Substitutions in a minibinder against the ricin B-type lectin domain of Drosophila N-acetylgalactosaminyltransferase 4

The binder covered a surface of short strands and adjoining loops on the ricin B-type lectin domain of Drosophila melanogaster N-acetylgalactosaminyltransferase 4, where exposed hydrophobic side chains lay among arginines and small polar residues. The starting binder, 92 residues long, met it mainly through helices 2 and 3. All structures and outcomes here came from computation, and no affinity was measured.

Target sequence: AAGIIQNVANPVYCLDNMGKSTEEAVGMFSCADNRTHPQPNQFWELSIFRDLRMKGFDSVCLDVHEGPPNATVWMWSCHSQGGNQFWYYDRQTQRLVHGENNKRCLEGFVENGIAKVVANSCENGNDRQRWEFG

Starting binder: MKTEFEIIKENEKELDEILKKAKEGKYEGLYEALKEEIGEILGEEFEEEANEQYEKDSKNMSEEQKKKAEKFKKIAIDNAIDVYIAEVLENQ

This is the structural model for those sequences.
């Protein structure tokens, strides 16, 4: 799959690298109009190596930074070794599932007017963890 | 470089025949057999595309990192096949 990744609970917002390089937190921003060929900062692709990478950037992947209960998601260099870059998209539940042992799901929310994203424990019925990909 | 979707579409005739058998109940209780047949069609091509992407990403990797990536490649391809099967069986 390739294109925008729109949050179901907050449908004006899409996953967005915020124009940043590695070691920066990923966020959400107003969704691009073109769902399958958006601007580079919202142009995601789930690769064969099961990493979620930016099509408009050179070897830049979504990565879970280990930390407090709601683990931070960052942009990081793609390494093809799985681990904190192992994602898959479950089309039935619309979740972006972290493939490691804790069953974390990408979750988008708005807090005090700021759109944020974390990797949180997967939770049934939580529309903040549902994404429309492409 | 081919996407996962393009590889699936290039092989849709053979995949459709396997899925027709699955719809008729021929693989009931035998997920591993269904997966093996689908894997025979998709596995090598998924590996070829994974290798192409890996060559781009691995320029500065150590031998230890390369071993980890090679091991994970098999897991990643296996996951891609599981996801495909789950999607197509859900639409039956």
């Amino acid at each position: 799959a390739a294109g925008i990744i729109q949050n179901v609970a907050n449908p004006v917002y899409c996953l967005d690298n915020m124009g940043k390089s590695t070691e920066e937190a990923v966020g959400m921003f107003s969704c691009a109009d073109n769902r399958t060929h958006p601007q580079p900062n919202q142009f995601w692709e789930l690769s064969i190596f099961r990493d979620l990478r930016m099509k408009g950037f050179d070897s830049v992947c979504l990565d879970v930074h280990e930390g407090p209960p709601n683990a931070t998601v960052w942009m990081w260099s793609c390494h093809s070794q799985g681990g904190n870059q192992f994602w898959y998209y479950d089309r039935q539940t619309q979740r972006l599932v972290h493939g490691e042992n804790n069953k974390r799901c990408l979750e988008g929310f708005v807090e005090n007017g700021i759109a944020k994203v974390v990797a949180n424990s997967c939770e049934n019925g939580n529309d903040r963890q549902r994404w429309e990909f492409g | 470089m081919k996407t996962e979707f393009e590889i699936i579409k290039e092989n849709e005739k053979e995949l459709d025949e396997i899925l027709k058998k699955a719809k008729e109940g021929k693989y009931e209780g035998l997920y591993e057999a269904l997966k093996e047949e689908i894997g025979e069609i998709l596995g090598e091509e998924f590996e070829e595309e994974a290798n192409e992407q890996y060559e781009k990403d691995s320029k500065n990797m150590s031998e230890e990192q390369k071993k980890k990536a090679e091991k994970f490649k098999k897991i990643a391809i296996d996951n891609a096949i599981d996801v495909y099967i789950a999607e197509v069986l859900e639409n039956q």

Each design was made from, and compared with, the best one so far, called the incumbent. Substitutions always refer to the binder, and residues of the lectin domain are marked "target".

(1) E49L replaced a helix 2 glutamate that only grazed target Ile48. Predicted affinity increased, and this design became the incumbent. Leu49 packed against the isoleucine, probably giving that nonpolar side chain better cover than a carboxylate could.

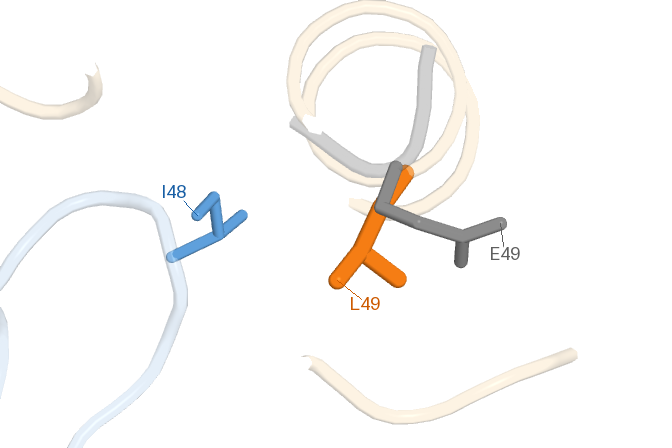
E49L beside target Ile48, with the old side chain in gray, the new one in orange and target residues in blue. Dashes in these pictures mark polar contacts in a single prediction; only those that persist from model to model count as bonds in the text.

(2) A50E+M61L+F72L altered Ala50 in helix 2, which touched target Phe49; the loop residue Met61, which touched target His79; and Phe72 in helix 3, which lay against target Phe49, Gln81, Gly82 and Phe86. The set was predicted to destabilize the complex greatly. The binder adopted a different pose, with Glu50 forming a salt bridge to target Arg50, Leu61 meeting target Phe49 and Leu72 keeping the ring's partners. Introducing charge beside target Phe49 or shrinking residue 72 may have spoiled the original fit.

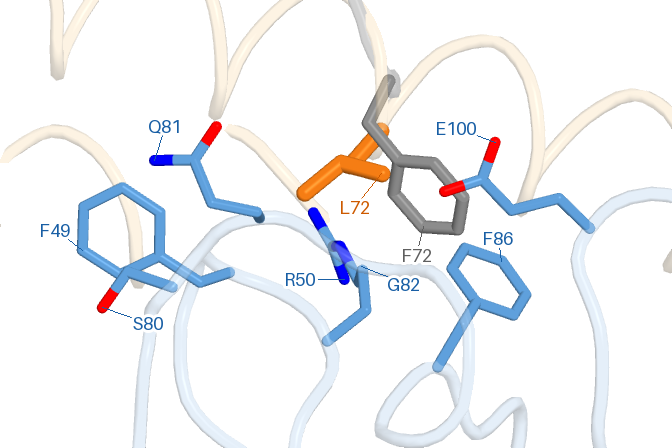
F72L near target Phe49, Gln81, Gly82 and Phe86, with the old binder superposed on the new pose.

(3) T3Y+K59A+K73S changed Thr3, which had no stable target contact; Lys59, a loop residue paired with target Asp58; and Lys73 in helix 3, which rested on target Phe49. Predicted affinity decreased sharply. Ser73 still reached the phenylalanine, but the salt bridge disappeared, as did the hydrogen bond from Gln53 to target Ser47, and helix 1 rearranged its contacts. Losing either lysine could have contributed.

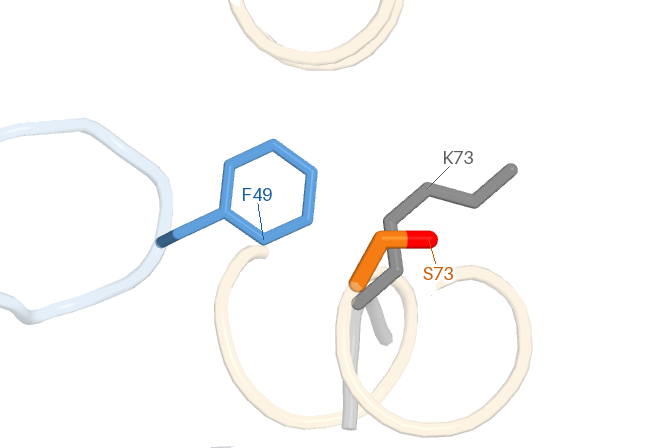
K73S beside target Phe49.

(4) L49H+D57G+F72Y+E87Q affected Leu49 on target Ile48, Phe72 between target Phe49 and Phe86, and two acids: Asp57 in helix 2, bonded to target Arg53 and Ser59, and Glu87 in helix 3, paired with target Arg91. A large decrease in predicted affinity followed. No reliable pose emerged, so the cause was uncertain, although two salt-bridging groups had been removed at once.

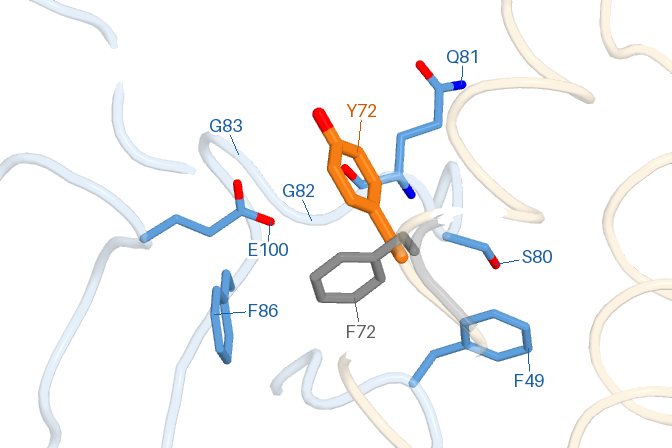
F72Y near target Phe49, Gln81 and Phe86, with the variant superposed on the earlier pose.

(5) F46L+Y54E+N79S+E90D replaced two helix 2 rings, Phe46 on target Ile48 and Tyr54 on target Phe49 and Ser80, along with Asn79 and Glu90 in helix 3, which touched target Arg50 and Gln92, respectively. Together they were predicted to destabilize the complex markedly. Leu46, Glu54 and Ser79 retained contacts, while Asp90 scarcely reached its partner. Reduced aromatic cover over the target's hydrophobic residues was one plausible cause.

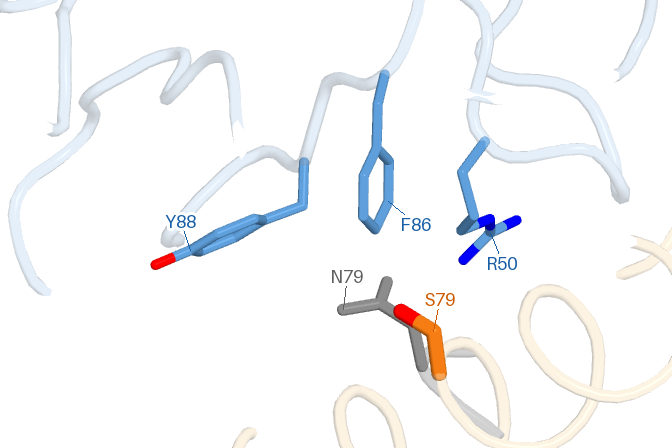
N79S near target Arg50, Phe86 and Tyr88.

(6) Q53L+M61S+F72W+D82G changed Gln53 in helix 2, which hydrogen-bonded to target Ser47 and leaned on target Arg53; Met61, on target His79; Phe72, between the target's Phe49 and Phe86; and Asp82 in helix 3, which had no lasting target contact. The combination was predicted to stabilize the complex and became the incumbent. Leu53 packed on target Phe49 and Arg53, while Trp72 hydrogen-bonded to the backbone of target Phe49 and lay against target Ser80, Gln81, Gly82 and Phe86. Ser61 and Gly82 made no stable contacts. Added nonpolar surface and the indole NH were likely contributors, though this design could not separate them.

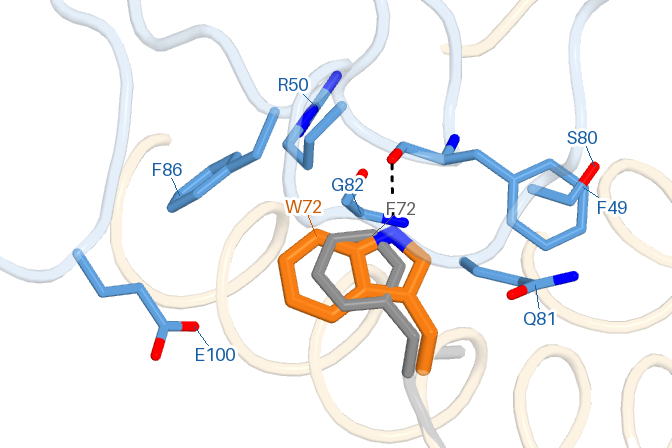
F72W among target Phe49, Ser80, Gln81, Gly82 and Phe86.

(7) E4R+Y54L+D57N+K68A altered Glu4 in helix 1, which touched target Ile48 and paired with target Arg50; Tyr54, on target Phe49 and Ser80; Asp57, bonded to target Arg53, Ser59 and Ser80; and Lys68 in helix 3, on target Gln81. Predicted affinity decreased steeply. The binder could not be placed with confidence, perhaps because two target arginines had lost their acidic partners.

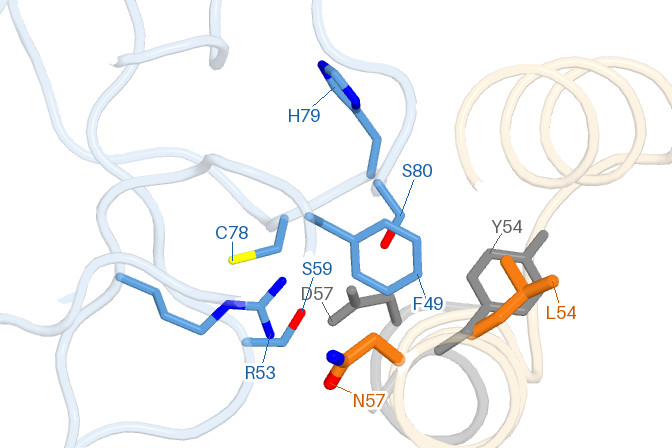
D57N and Y54L near target Phe49, Arg53, Ser59 and Ser80, with the variant superposed on the earlier pose.

(8) I77T replaced a helix 3 isoleucine in marginal contact with target Ile48. This single substitution was predicted to destabilize the complex greatly. Thr77 made the same faint contact, so the contacts did not explain the loss. The isoleucine may have supported the binder's own helical packing, which a smaller, polar residue would do less well.

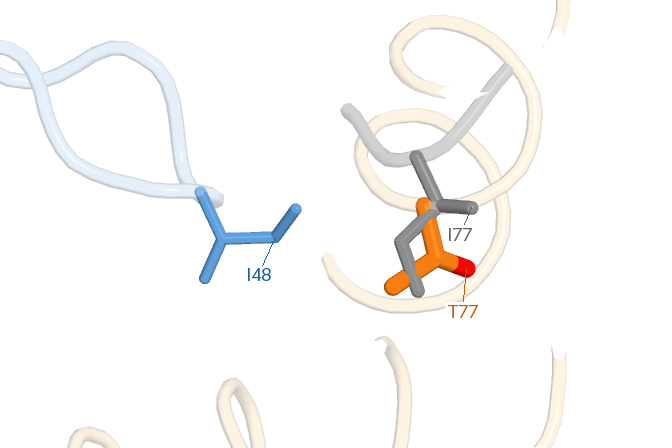
I77T beside target Ile48.

(9) A80G removed a helix 3 methyl group that brushed target Ile48 and Arg50. Predicted affinity decreased sharply, and no dependable pose remained. Glycine may have loosened the helix, particularly with Gly82 nearby, or left a gap at the interface.

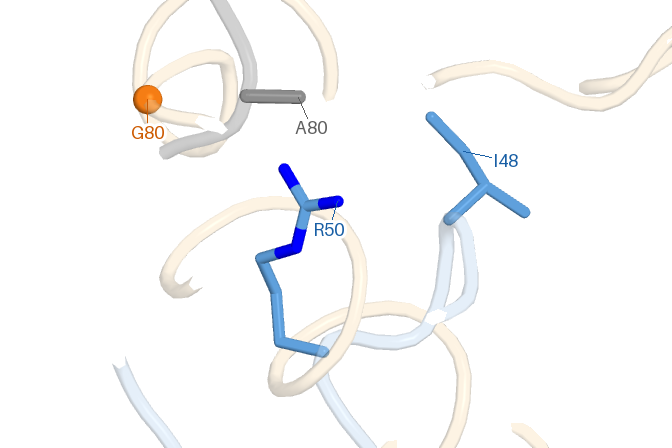
A80G near target Ile48 and Arg50, with the variant superposed on the earlier pose.

(10) W72F restored the original residue in place of the tryptophan that bonded to the target Phe49 backbone and packed along target Ser80 to Gly82. The reversion was predicted to destabilize the complex. Phe72 kept most of the packing but lost the hydrogen bond and target Ser80. This isolated a benefit of tryptophan, probably from its larger ring and its NH donor.

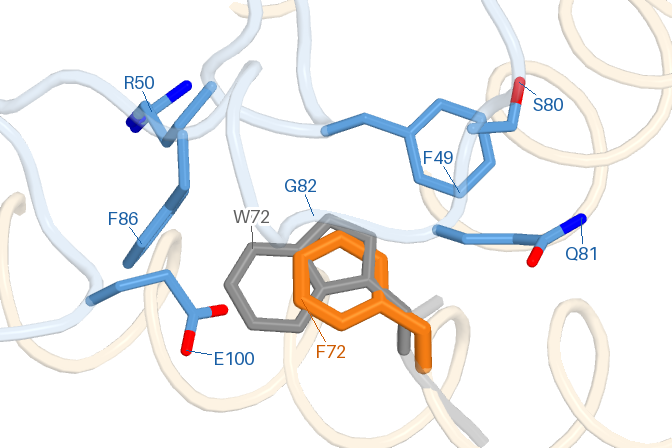
W72F among target Phe49, Ser80, Gln81, Gly82 and Phe86.

(11) E4D+F5K+N79E changed Glu4, on target Ile48 and Arg50; its neighbor Phe5, which had no stable target contact; and Asn79, on target Arg50. Predicted affinity decreased. Neither Asp4 nor Lys5 engaged the target consistently, and Glu79 only skimmed target Arg50 and Phe86. Aspartate, one methylene shorter than glutamate, was possibly unable to reach the arginine.

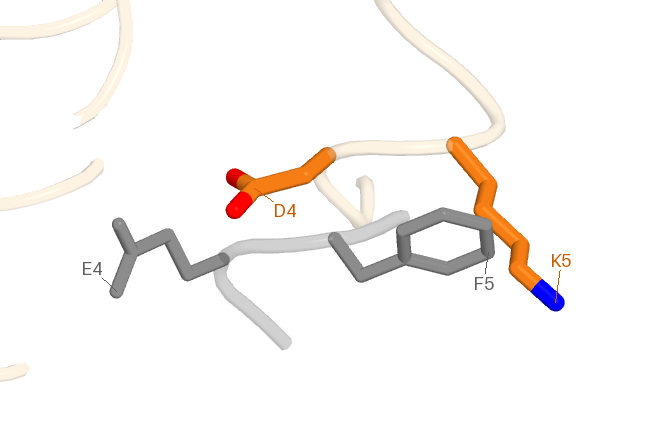
E4D and F5K, with the old binder superposed on the new pose and no target residue near enough to be drawn.

(12) F5K+N79E+N91K again changed Phe5 and the Asn79 that touched target Arg50, now with Asn91, a loop residue without a steady target partner. Predicted affinity was essentially unchanged, and the incumbent was retained. Glu79 packed on target Arg50 and Phe86 without forming a salt bridge, and the lysines added almost no contact. This pointed to E4D as the liability in design 11, unless N91K was compensating here.

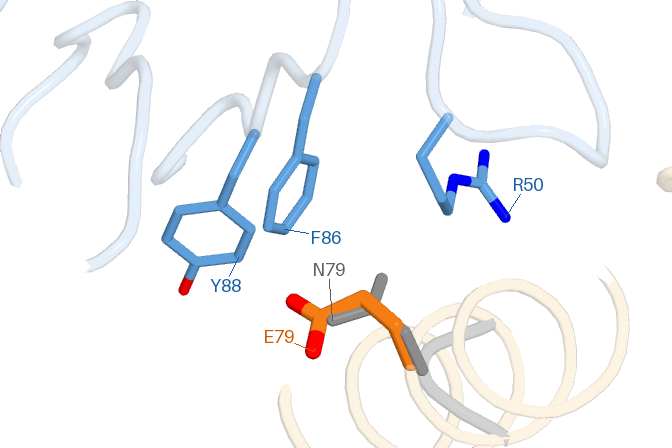
N79E near target Arg50, Phe86 and Tyr88.

(13) A76G removed a helix 3 methyl group that sat against target Phe49. The substitution was predicted to destabilize the complex. Gly76 only grazed target Ile48 and Arg50, and the backbone hydrogen bond of Trp72 moved from target Phe49 to target Gln81. The alanine seemed to help seat the helix on the phenylalanine.

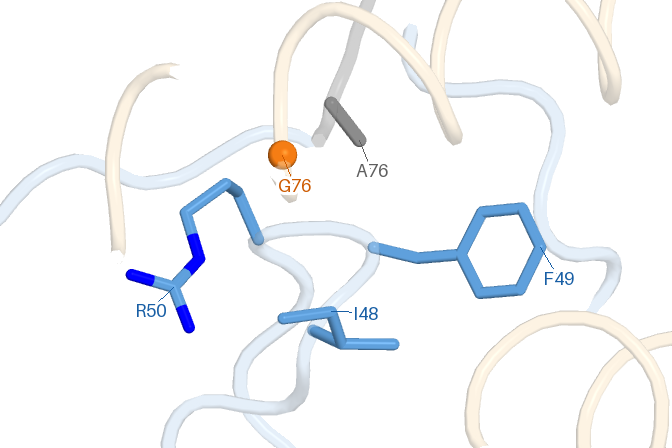
A76G near target Ile48, Phe49 and Arg50.

(14) E4R reversed the charge of the glutamate that touched target Ile48 and paired with target Arg50. Predicted affinity decreased, though less than in design 7. Arg4 kept the isoleucine contact and hydrogen-bonded to the backbone of target Leu46 and Ser47, but lay close to target Arg50. The new bonds apparently did not make up for exchanging a salt bridge for repulsion.

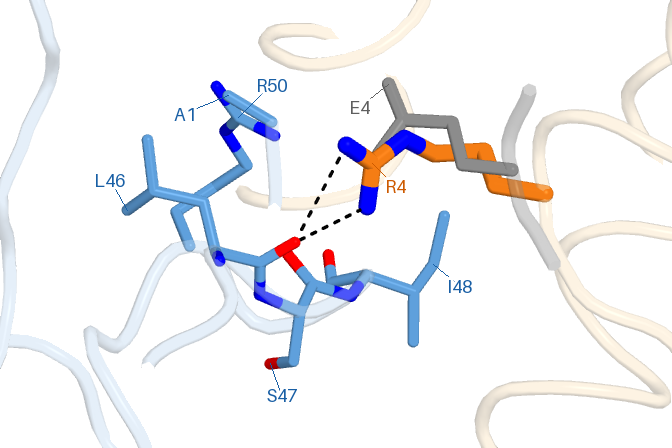
E4R near target Leu46, Ser47, Ile48 and Arg50.

(15) F46M+L53P+Q65M replaced Phe46, on target Ile48; Leu53, on target Phe49 and Arg53; and Gln65 in helix 3, at the edge of target Gln81. The set was predicted to destabilize the complex severely, and its pose was unresolved. Proline was the chief suspect, since it lacks the backbone NH needed within a helix.

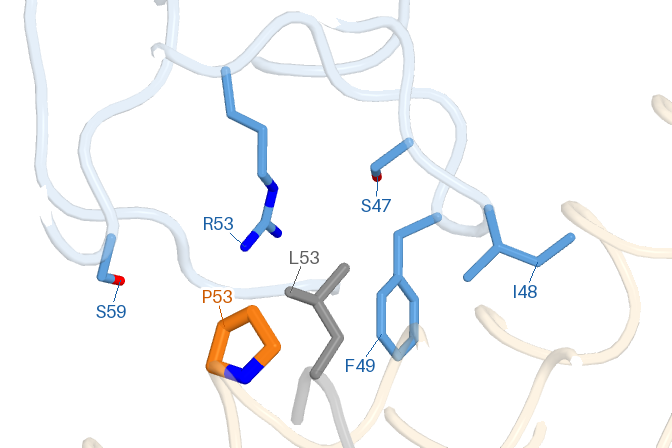
L53P near target Phe49 and Arg53, with the variant superposed on the earlier pose.

(16) L49D+Y54H+D57Y+A69Y altered Leu49, on target Ile48; Tyr54, on target Phe49 and Ser80; Asp57, paired with target Arg53; and Ala69 in helix 3, on target Ser80. The decrease in predicted affinity was large. No trustworthy pose was obtained. A charge beside the isoleucine, a lost salt bridge and crowding by two new tyrosines were all possible causes.

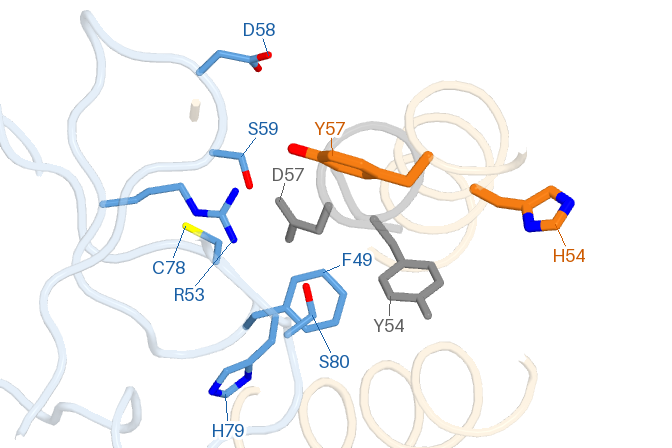
D57Y and Y54H near target Phe49, Arg53, Ser59 and Ser80, with the variant superposed on the earlier pose.

(17) F46L+L53F+D57Q+A80V changed Phe46 and Ala80, both near target Ile48, and Leu53 and Asp57, both on target Arg53. Predicted affinity decreased greatly. Phe53 kept the leucine's partners and Val80 brushed the isoleucine, but Leu46 lost contact and Gln57 made neither the salt bridge nor the hydrogen bonds to the target serines. These losses probably mattered, although none was tested alone.

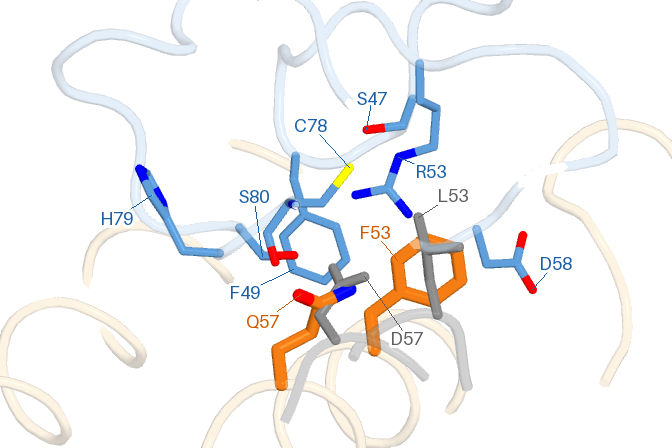
L53F and D57Q near target Phe49, Arg53 and Ser80.

(18) F5K+L30G+F46Y replaced Phe5 and the loop residue Leu30, neither in stable contact with the target, and Phe46, which packed on target Ile48. The design was predicted to stabilize the complex and became the incumbent. Tyr46 preserved the aromatic packing, while Lys5 and Gly30 stayed clear of the target. The contacts offered no evident reason for the gain, which could not be assigned to one substitution.

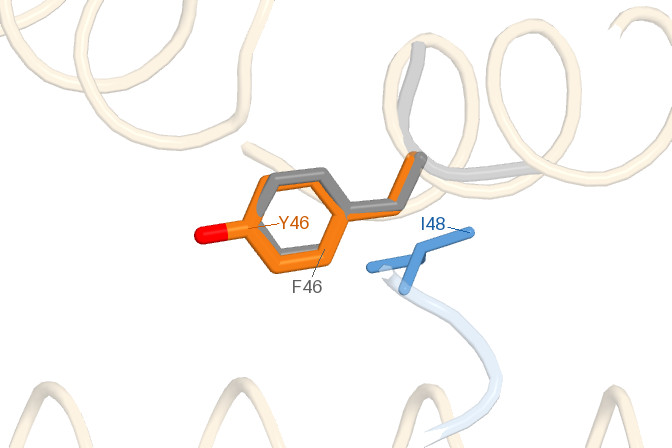
F46Y beside target Ile48.

Design 18 was the best overall, with a confidently modelled interface and a predicted affinity far above that of the starting binder. It carried E49L from design 1, Q53L+M61S+F72W+D82G from design 6, and its own F5K+L30G+F46Y.

Final binder: MKTEKEIIKENEKELDEILKKAKEGKYEGGYEALKEEIGEILGEEYEELANELYEKDSKNSSEEQKKKAEKWKKIAIDNAIGVYIAEVLENQ

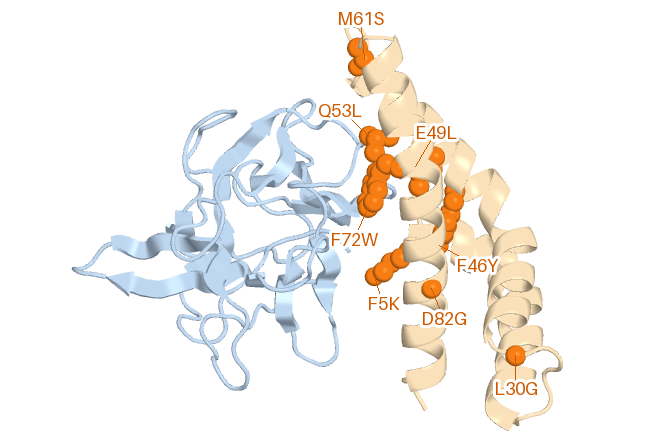
The final complex, with the target in pale blue, the binder in pale orange and side chains that differ from the start as orange spheres.

The predictions favored a binder that enclosed target Ile48 and Phe49 in nonpolar surface. Single substitutions supported leucine at binder position 49, tryptophan at 72, isoleucine at 77 and alanine at 76 and 80. Aromatic rings at 46 and 54 and leucine at 53 completed the cover, although the evidence for them came only from combined substitutions.

Around this center, the predictions favored acids facing the target's arginines. Binder Glu4 opposite target Arg50 was the best supported. Asp57 opposite target Arg53 and Glu87 opposite target Arg91 were retained, and every design replacing them fared much worse, always alongside other changes. The predictions argued against a positive or shortened side chain at 4, glycine at 76 or 80 and threonine at 77, and, less directly, against proline in helix 2 or acidic residues against the target's hydrophobic pair.